Interviewer: What chemical problem does this site pose?

Designer: The target, a CRISPR-associated endoribonuclease from Bacteroidota, presents helix, strand and loop surfaces where charged and polar groups lie among hydrophobic ones. A nanobody must cover the greasy parts without leaving polar groups buried and unpaired. All structures and changes in binding here are computed, not measured.

Interviewer: The target sequence is: MRFKLILIIDRNTKGDRIPLNYQYAASSLIYRILSNSGSEFSSWLHENGFQDDQRRFKLFTFSRLFMPRYSIEGPYLKILSNTVEWYISFLPDRSTQEFVQGLFREQSFELGDRRANIRFRVQSVEMLPSPVFTETMVFETLSPACIVRQEDDGSEKYISPDHPDATDIVRLNLLNKYRAFYGHDFPEERFPFYLRALTKPRSSLIAIKEGTPQESKIRGFMCRFELTAPLELVKIMYETGLGSKNSQGFGMSEDATNR

The starting nanobody, numbered sequentially rather than by an antibody scheme, is: QVQLVESGGGVVQAGGSLRLSCAASGSKFGIFTMAWYRQAPGNVRRLVAAISVIYGIKNYEDSVRGRFTISRDNAENTVSLQMNSLKPEDTAIYYCNVWKVTDDGDKSYNSWGQGTQVTVSS

Modelled complex:
Amino acid sequence: MRFKLILIIDRNTKGDRIPLNYQYAASSLIYRILSNSGSEFSSWLHENGFQDDQRRFKLFTFSRLFMPRYSIEGPYLKILSNTVEWYISFLPDRSTQEFVQGLFREQSFELGDRRANIRFRVQSVEMLPSPVFTETMVFETLSPACIVRQEDDGSEKYISPDHPDATDIVRLNLLNKYRAFYGHDFPEERFPFYLRALTKPRSSLIAIKEGTPQESKIRGFMCRFELTAPLELVKIMYETGLGSKNSQGFGMSEDATNR
Amino acid sequence: QVQLVESGGGVVQAGGSLRLSCAASGSKFGIFTMAWYRQAPGNVRRLVAAISVIYGIKNYEDSVRGRFTISRDNAENTVSLQMNSLKPEDTAIYYCNVWKVTDDGDKSYNSWGQGTQVTVSS
């Protein structure tokens, strides 16, 4: 279930700049909005998924902020246009679709830090129609994809979508998402599965928990890619994102098969 | 670390009912599914019923659909299996299962109970 938000900058209350590394703050904002709704979904998220800062494996993702005009001023993004587009995608059941859409209507929120923040108002929330899923589709990233390879020494490496190991890592990630949602393993042991980068991936370094002792730097990649997989795994990738750390704003992708 | 304590197994006549219960204790973070599996003599352990903790989606093996009901109590973090219209083919060791996933979704592991015997006599 995918939503397009149109945000308006309220220039009368705050400034026109946010940190260039706004992704972690955007993730925290989504969690606060969902947790503060007082709803059955908010209560579920609080009890099962939002109770611990370490529990980041959730079945949703979001895009970068898109705007017609901006400038970069050192570590800050200055937004020059009046509106911003933002996309958020969830893998919820049917009953939560209307609920999630209602949560983002008429919301007003601040995004940024103490030195630079913007107050946004949600002008509109549109539920986007799903594409016709096929077992081979082309996608384009709307936020950096994070593909994590665990090393023998316990460290993590962030690998490119065109790395030879990327296909198997993404496959395992989608199978884990399937079981997390359906409660049982994917029924087939063998099936066609391929991840192929169609453009040279461009890396971005994203700071998480910046300014705290738990600060980390995560490398994600923007590219156009082809995915071959069973229909349900393609659908799960579309709704939750490519790779890991999706609820922190990684791996949201759009259908690009006709482009 | 999750510790699983099963109860409710036993011997029952065909057509009878049993209710299995499983309490999960210890670290509950990262639990995404709770399930019942069974293993008949000479066979592999197979899924009987599962529930997605986050989404509440329930799944059943075809042979038990309509006869067995899985349920979860959020407050006590227990999973139960109501087994009705029992058949001799349902005779097996029944295992409670909890499945956990790391924050990155790249590692998962299962925790298992000790198992409880269910015997359905004809």
């Amino acid at each position: 279930m995918r939503f397009k938000l149109i945000l308006i900058i309220d220039r009368n209350t705050k400034g026109d700049r946010i940190p260039l590394n706004y992704q972690y703050a955007a993730s925290s904002l989504i969690y606060r909005i969902l947790s503060n709704s007082g709803s059955e979904f908010s209560s579920w998220l609080h009890e099962n998924g939002f109770q611990d800062d370490q529990r980041r494996f959730k079945l949703f993702t979001f895009s970068r902020l898109f705007m017609p005009r901006y400038s970069i001023e050192g570590p800050y993004l200055k937004i020059l246009s009046n509106t911003v587009e933002w996309y958020i995608s969830f893998l919820p059941d049917r009953s939560t679709q209307e609920f999630v859409q209602g949560l983002f209507r008429e919301q007003s929120f601040e995004l940024g830090d103490r030195r630079a923040n913007i107050r946004f108002r949600v002008q509109s929330v549109e539920m986007l129609p799903s594409p016709v899923f096929t077992e081979t589709m082309v996608f384009e990233t709307l936020s950096p994809a994070c593909i994590v390879r665990q090393e023998d020494d316990g460290s993590e490496k962030y690998i490119s979508p065109d790395h030879p190991d990327a296909t198997d890592i993404v496959r395992l990630n989608l199978l884990n998402k399937y079981r997390a949602f359906y409660g049982h393993d994917f029924p087939e042991e063998r099936f066609p599965f391929y991840l192929r980068a169609l453009t040279k991936p461009r890396s971005s370094l994203i700071a998480i928990k910046e300014g705290t002792p738990q600060e980390s730097k995560i490398r994600g990649f923007m590219c156009r890619f082809e995915l071959t997989a069973p229909l349900e795994l393609v659908k799960i990738m579309y709704e939750t994102g490519l790779g890991s750390k999706n609820s922190q704003g990684f791996g949201m992708s759009e259908d690009a098969t006709n482009r | 670390q999750v510790q699983l304590v099963e109860s409710g197994g036993g011997v029952v006549q065909a057509g009878g009912s049993l209710r299995l219960s499983c309490a999960a204790s210890g670290s509950k973070f990262g639990i995404f599914t709770m399930a019942w599996y069974r293993q008949a003599p000479g066979n592999v352990r197979r899924l009987v019923a599962a529930i997605s903790v986050i989404y509440g989606i329930k799944n059943y093996e075809d042979s038990v659909r309509g006869r067995f009901t899985i349920s979860r109590d959020n407050a006590e973090n227990t999973v139960s299996l109501q087994m009705n219209s029992l058949k001799p083919e349902d005779t097996a060791i029944y295992y409670c299962n909890v499945w956990k996933v790391t924050d990155d979704g790249d590692k998962s592991y299962n925790s298992w109970g000790q198992g409880t015997q269910v015997t359905v006599s004809s």

What do T102D and G105F, both in CDR3, do to affinity?

Designer: They raise predicted affinity greatly, giving our working design. Binder G105 offers only a backbone hydrogen bond to target N176. F105 keeps it and lays its ring against target K58, L59, N176, K177 and A180. Position 102 loses a faint touch on target F57. Burying the ring against those carbon-rich side chains probably drives the gain, though the mutations come together.

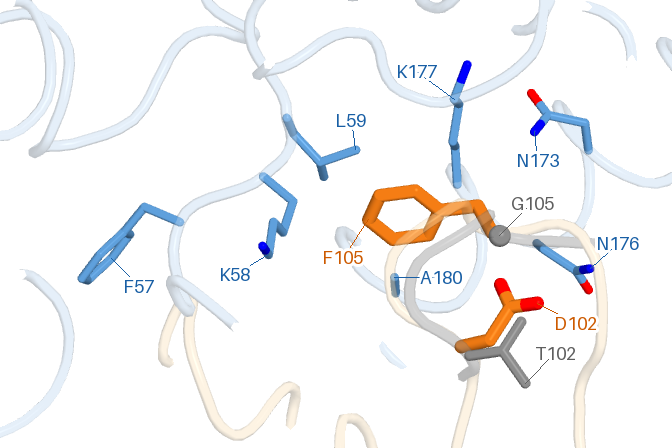
G105F and T102D near target F57, K58, L59, N176, K177 and A180, with old side chains gray, new ones orange and target residues blue. In every panel, a dashed line is a polar contact in that particular model; the discussion ignores those that don't recur across predictions.

Interviewer: What happens to binding with I57G in CDR2, plus F105L?

Designer: Predicted binding weakens, so we keep neither. Binder I57 rests against target F181 and Y182, whereas glycine only grazes Y182. L105 retains the backbone bond but covers just K177. Both mutations remove hydrophobic surface, and either could be responsible.

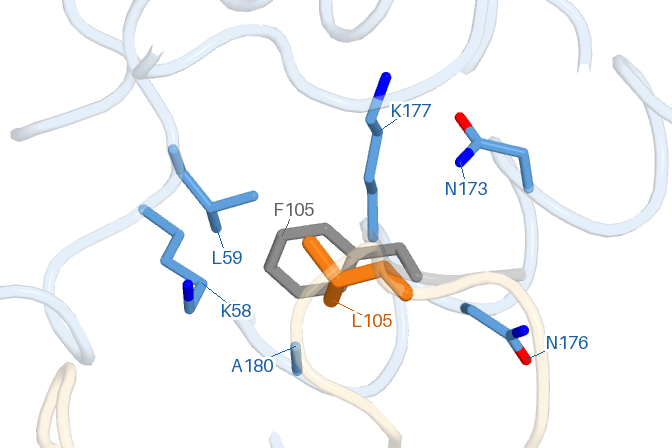
F105L beside target K58, L59, N176, K177 and A180.

Interviewer: Is the binder worse than the working design after W99P and F105I in CDR3?

Designer: Yes, it is predicted to be far worse. Binder W99 normally lies across target N176, R179 and A180, next to the patch F105 covers. This variant cannot be placed reliably, so its contacts are unknown. Losing two rings could explain the decline, as could proline constraining the backbone.

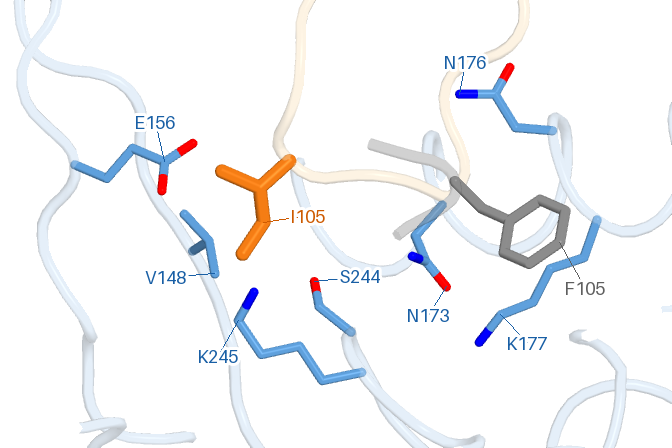
F105I, laid onto the earlier design's pose, near target N173, N176 and K177.

Interviewer: Which direction does affinity move with Y55I in CDR2 and S108E in CDR3?

Designer: Downward, in the prediction. Binder Y55 contacts target F57, L59 and F181 and hydrogen-bonds to L59's backbone. Isoleucine sits against target G49 and F50 instead, and binder S52 loses its bonds to the backbone of target A180 and F181. Position 108 only brushes target N176 either way, so I suspect the displaced CDR2.

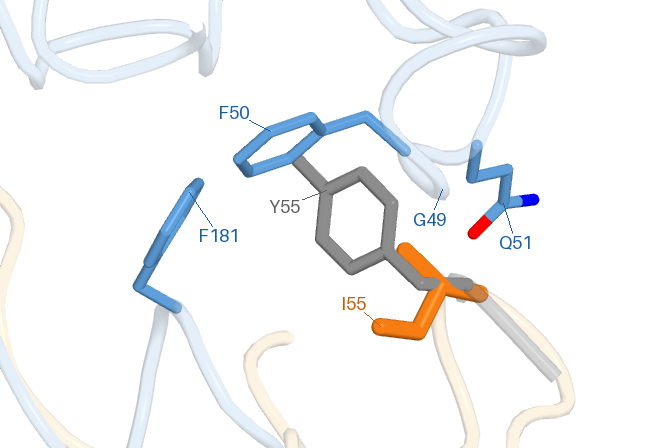
Y55I near target G49, F50, Q51 and F181, with the old binder laid onto the new pose.

Interviewer: With Y55M, plus K107N in CDR3, should we expect improvement?

Designer: No, expect a decline. Methionine reaches target G49, F50, A180 and F181 but abandons F57 and L59, and both S52 bonds disappear again. Binder N107 keeps the lysine's hydrogen bond to target Q150 while losing its packing there. A flexible hydrophobic chain seems a poor substitute for tyrosine's flat ring, although K107N may contribute.

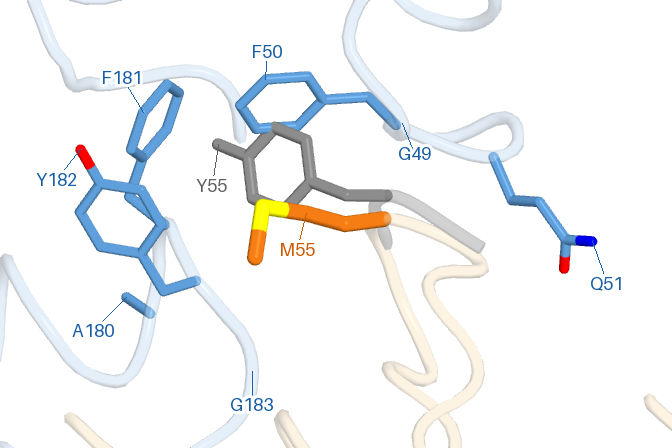
Y55M near target G49, F50, A180 and F181, with the old binder laid onto the new pose.

Interviewer: True or false: the variant with K28T in CDR1 and D106S in CDR3 binds less tightly than the working design.

Designer: False; it is predicted to bind more tightly and becomes the working design. Binder K28 has no stable partner, while threonine just reaches target R56. Serine gives up D106's hydrogen bonds to target N173 and S244, lightly touching Q150, L172 and N176, but binder D104 gains a backbone bond to S244. Removing a positive charge near R56 might help, as might relaxing CDR3; the contacts don't decide it.

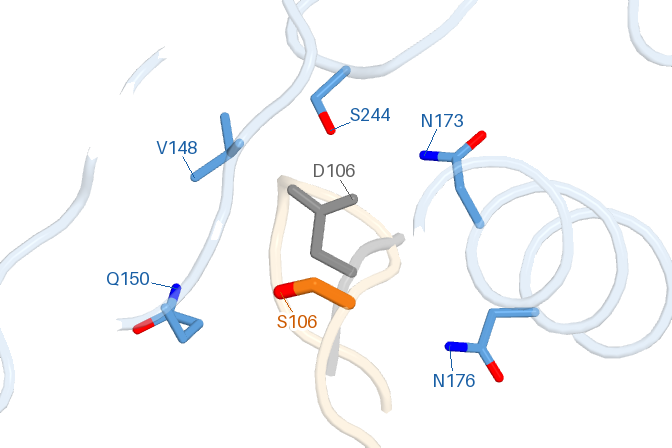
D106S among target V148, Q150, N173, N176 and S244.

Interviewer: What do T33V in CDR1 and K100G in CDR3 do to affinity?

Designer: They raise it, by prediction, and both enter the working design. Binder T33 contacts target A180 and G183; the similarly shaped but nonpolar valine contacts R179 and G183. Binder F32 now meets target A180, and T28 bonds to R56 through its backbone. Position 100 has no lasting target contact before or after, so any effect there is presumably through loop shape or charge.

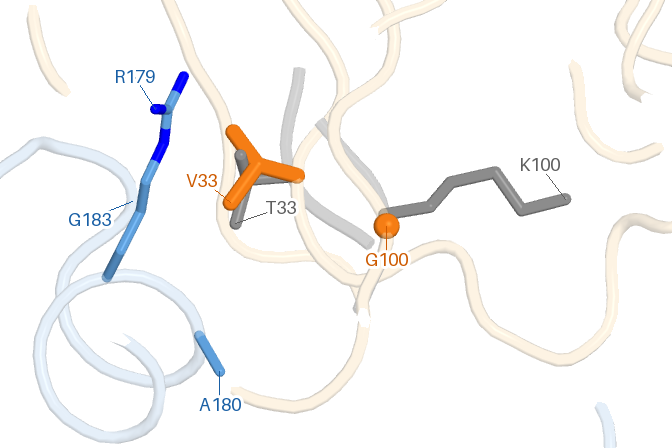
T33V and K100G, with target R179, A180 and G183.

Interviewer: What happens if we go with V33Q, plus D103Y in CDR3?

Designer: Modelled binding gets much weaker. Glutamine trades valine's packing for hydrogen bonds to target R179 and the G183 backbone. Tyrosine still touches target K58 but cannot make binder D103's salt bridge to it. New hydrogen bonds must repay the cost of shedding water, and these may not offset the lost packing and charge pair.

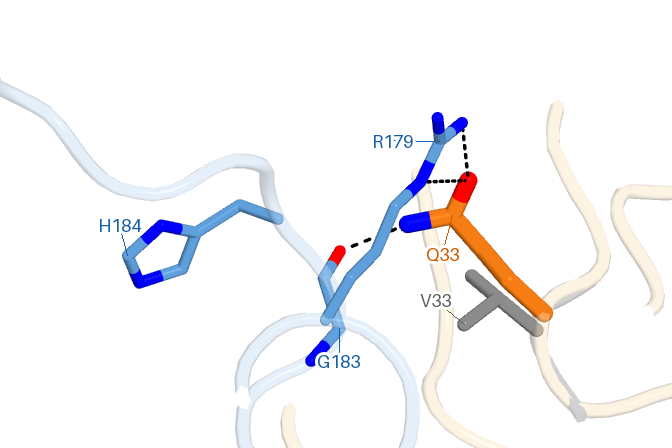
V33Q beside target R179, G183 and H184.

Interviewer: Is the binder worse after T28V and S108T?

Designer: No, predicted binding is about the same, and the working design stands. Valine loses position 28's backbone bond to target R56, but binder I31 makes one and F29 moves against R56, perhaps compensating. Threonine at 108 skims target N176 just as serine does.

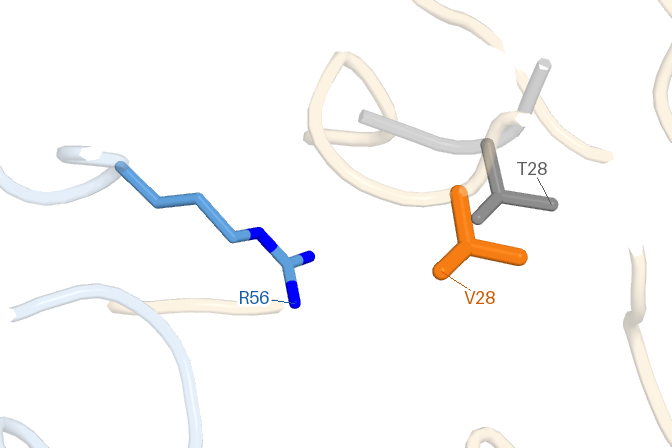
T28V beside target R56.

Interviewer: Which way does affinity move with T28K and F105G, which restore two starting residues?

Designer: Computed affinity goes down. Lysine loses the bond to target R56. Glycine retains the backbone bond to target N176 but gives up the ring's contacts with L59, N173, N176 and K177. The binder also shifts, with its I54 leaving target R56 and F57. That fits an anchoring role for F105, without excluding a cost from K28.

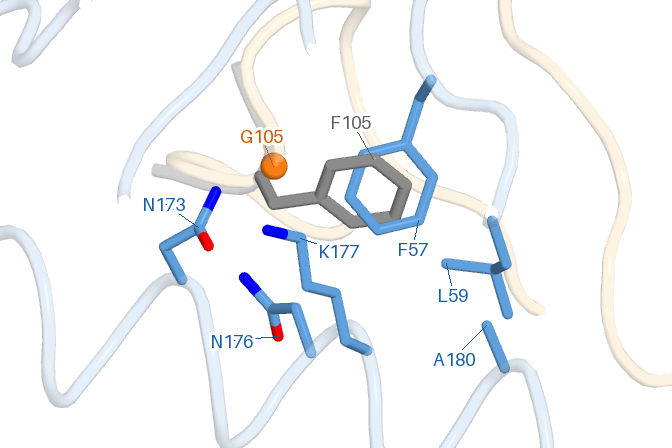
F105G near target L59, N173, N176 and K177.

Interviewer: If we introduce S52D in CDR2 with D103V, should the binder improve?

Designer: No, expect a steep decline. Binder S52 hydrogen-bonds to the backbone of target A180 and F181; aspartate holds neither. Valine loses the salt bridge to target K58, and the binder changes position. Backbone carbonyls at a helix end need a donor, which serine's hydroxyl supplies and a carboxylate cannot, so both mutations plausibly hurt.

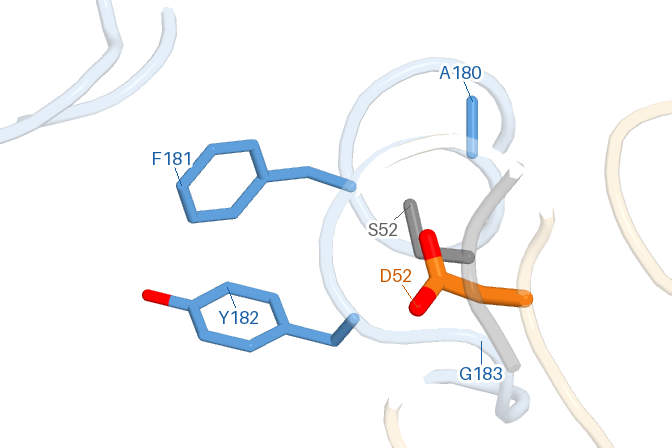
S52D near target A180, F181, Y182 and G183.

Interviewer: True or false: the variant with G56A in CDR2 and D102Q binds less tightly than the working design.

Designer: True, according to the prediction. Neither new residue holds onto the target, and of the old ones only D102 grazes it, at Q150. Direct contacts explain little. However, binder D103 loses target K58 and approaches the like-charged E156, suggesting an unfavorable rearrangement of CDR3.

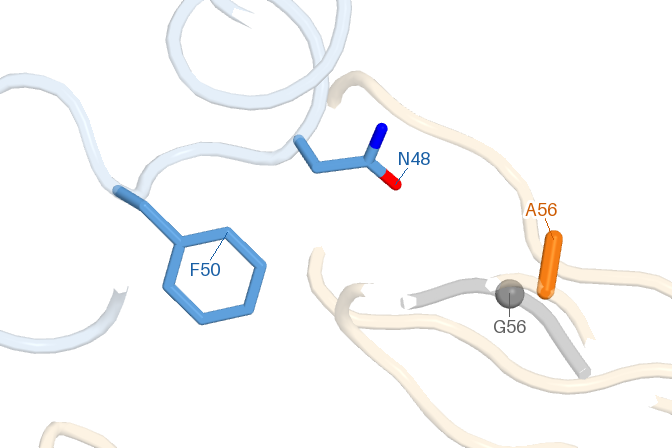
G56A near target N48 and F50.

Interviewer: What do I51L in CDR2 and S106L do to affinity?

Designer: Nothing meaningful; predicted affinity holds steady, and we adopt neither. Position 51 stays off the interface. Leucine at 106 turns serine's light touches into packing against target V148, Q150, I169, L172 and N173. Meanwhile binder T28 loses target R56 and binder N59 loses its packing with target H184, which may cancel any benefit.

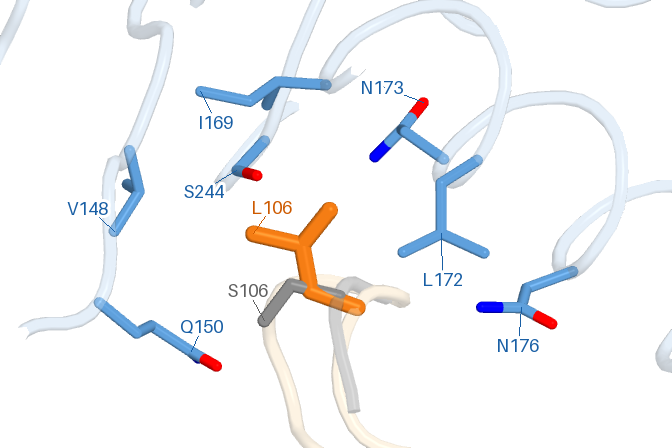
S106L among target V148, Q150, I169, L172 and N173.

Interviewer: What happens to binding with Y55R and D102E?

Designer: It is predicted to weaken, so the working design stays. Arginine keeps target F181, reaches F50 and forms a salt bridge with D93, but leaves F57 and L59. Binder S52 loses its bond to target A180. E102 has no settled contact, and binder D103 cedes target K58 to D104. The new charge pair apparently cannot make up for these disturbances.

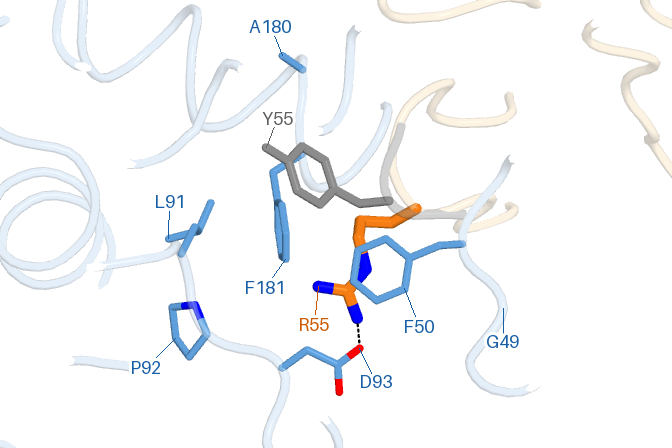
Y55R near target F50, D93, A180 and F181.

Interviewer: Which design comes out best overall?

Designer: The one carrying K28T, T33V, K100G, T102D, G105F and D106S. It is predicted to bind far better than the start, with a confidently modelled interface.

Its sequence is: QVQLVESGGGVVQAGGSLRLSCAASGSTFGIFVMAWYRQAPGNVRRLVAAISVIYGIKNYEDSVRGRFTISRDNAENTVSLQMNSLKPEDTAIYYCNVWGVDDDFSKSYNSWGQGTQVTVSS

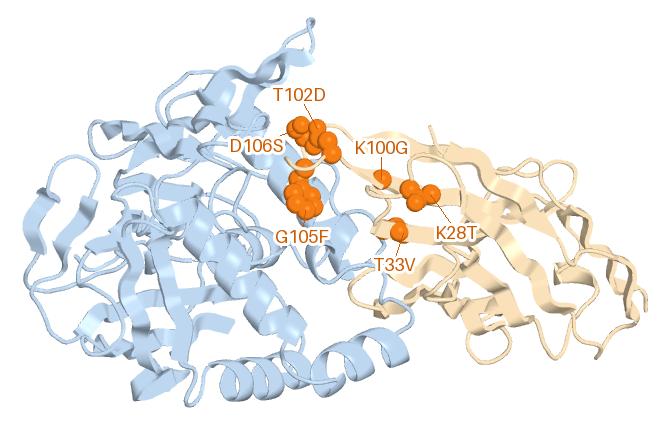
The final complex, with the target pale blue, the binder pale orange and side chains that differ from the start as orange spheres.

Interviewer: What does this target want from a binder?

Designer: Every variant pairs two mutations, so individual roles are inferred. The predictions favor aromatic rings at three binder positions: F105 against target L59, N173, N176 and K177; W99 across N176, R179 and A180; and Y55 against F57, L59 and F181. Around these, they favor compact hydrophobic residues at binder 33 and 57, a small hydrogen-bond donor at 52, and aspartate at 103 facing target K58. Binder D104 also pairs with target K245, though it is never varied.

Binder positions 28, 106 and 108 look more tolerant of small or uncharged residues. The predictions argue against replacing the rings, putting a carboxylate at 52, or disturbing the D103 salt bridge, even when a mutation offers new contacts elsewhere.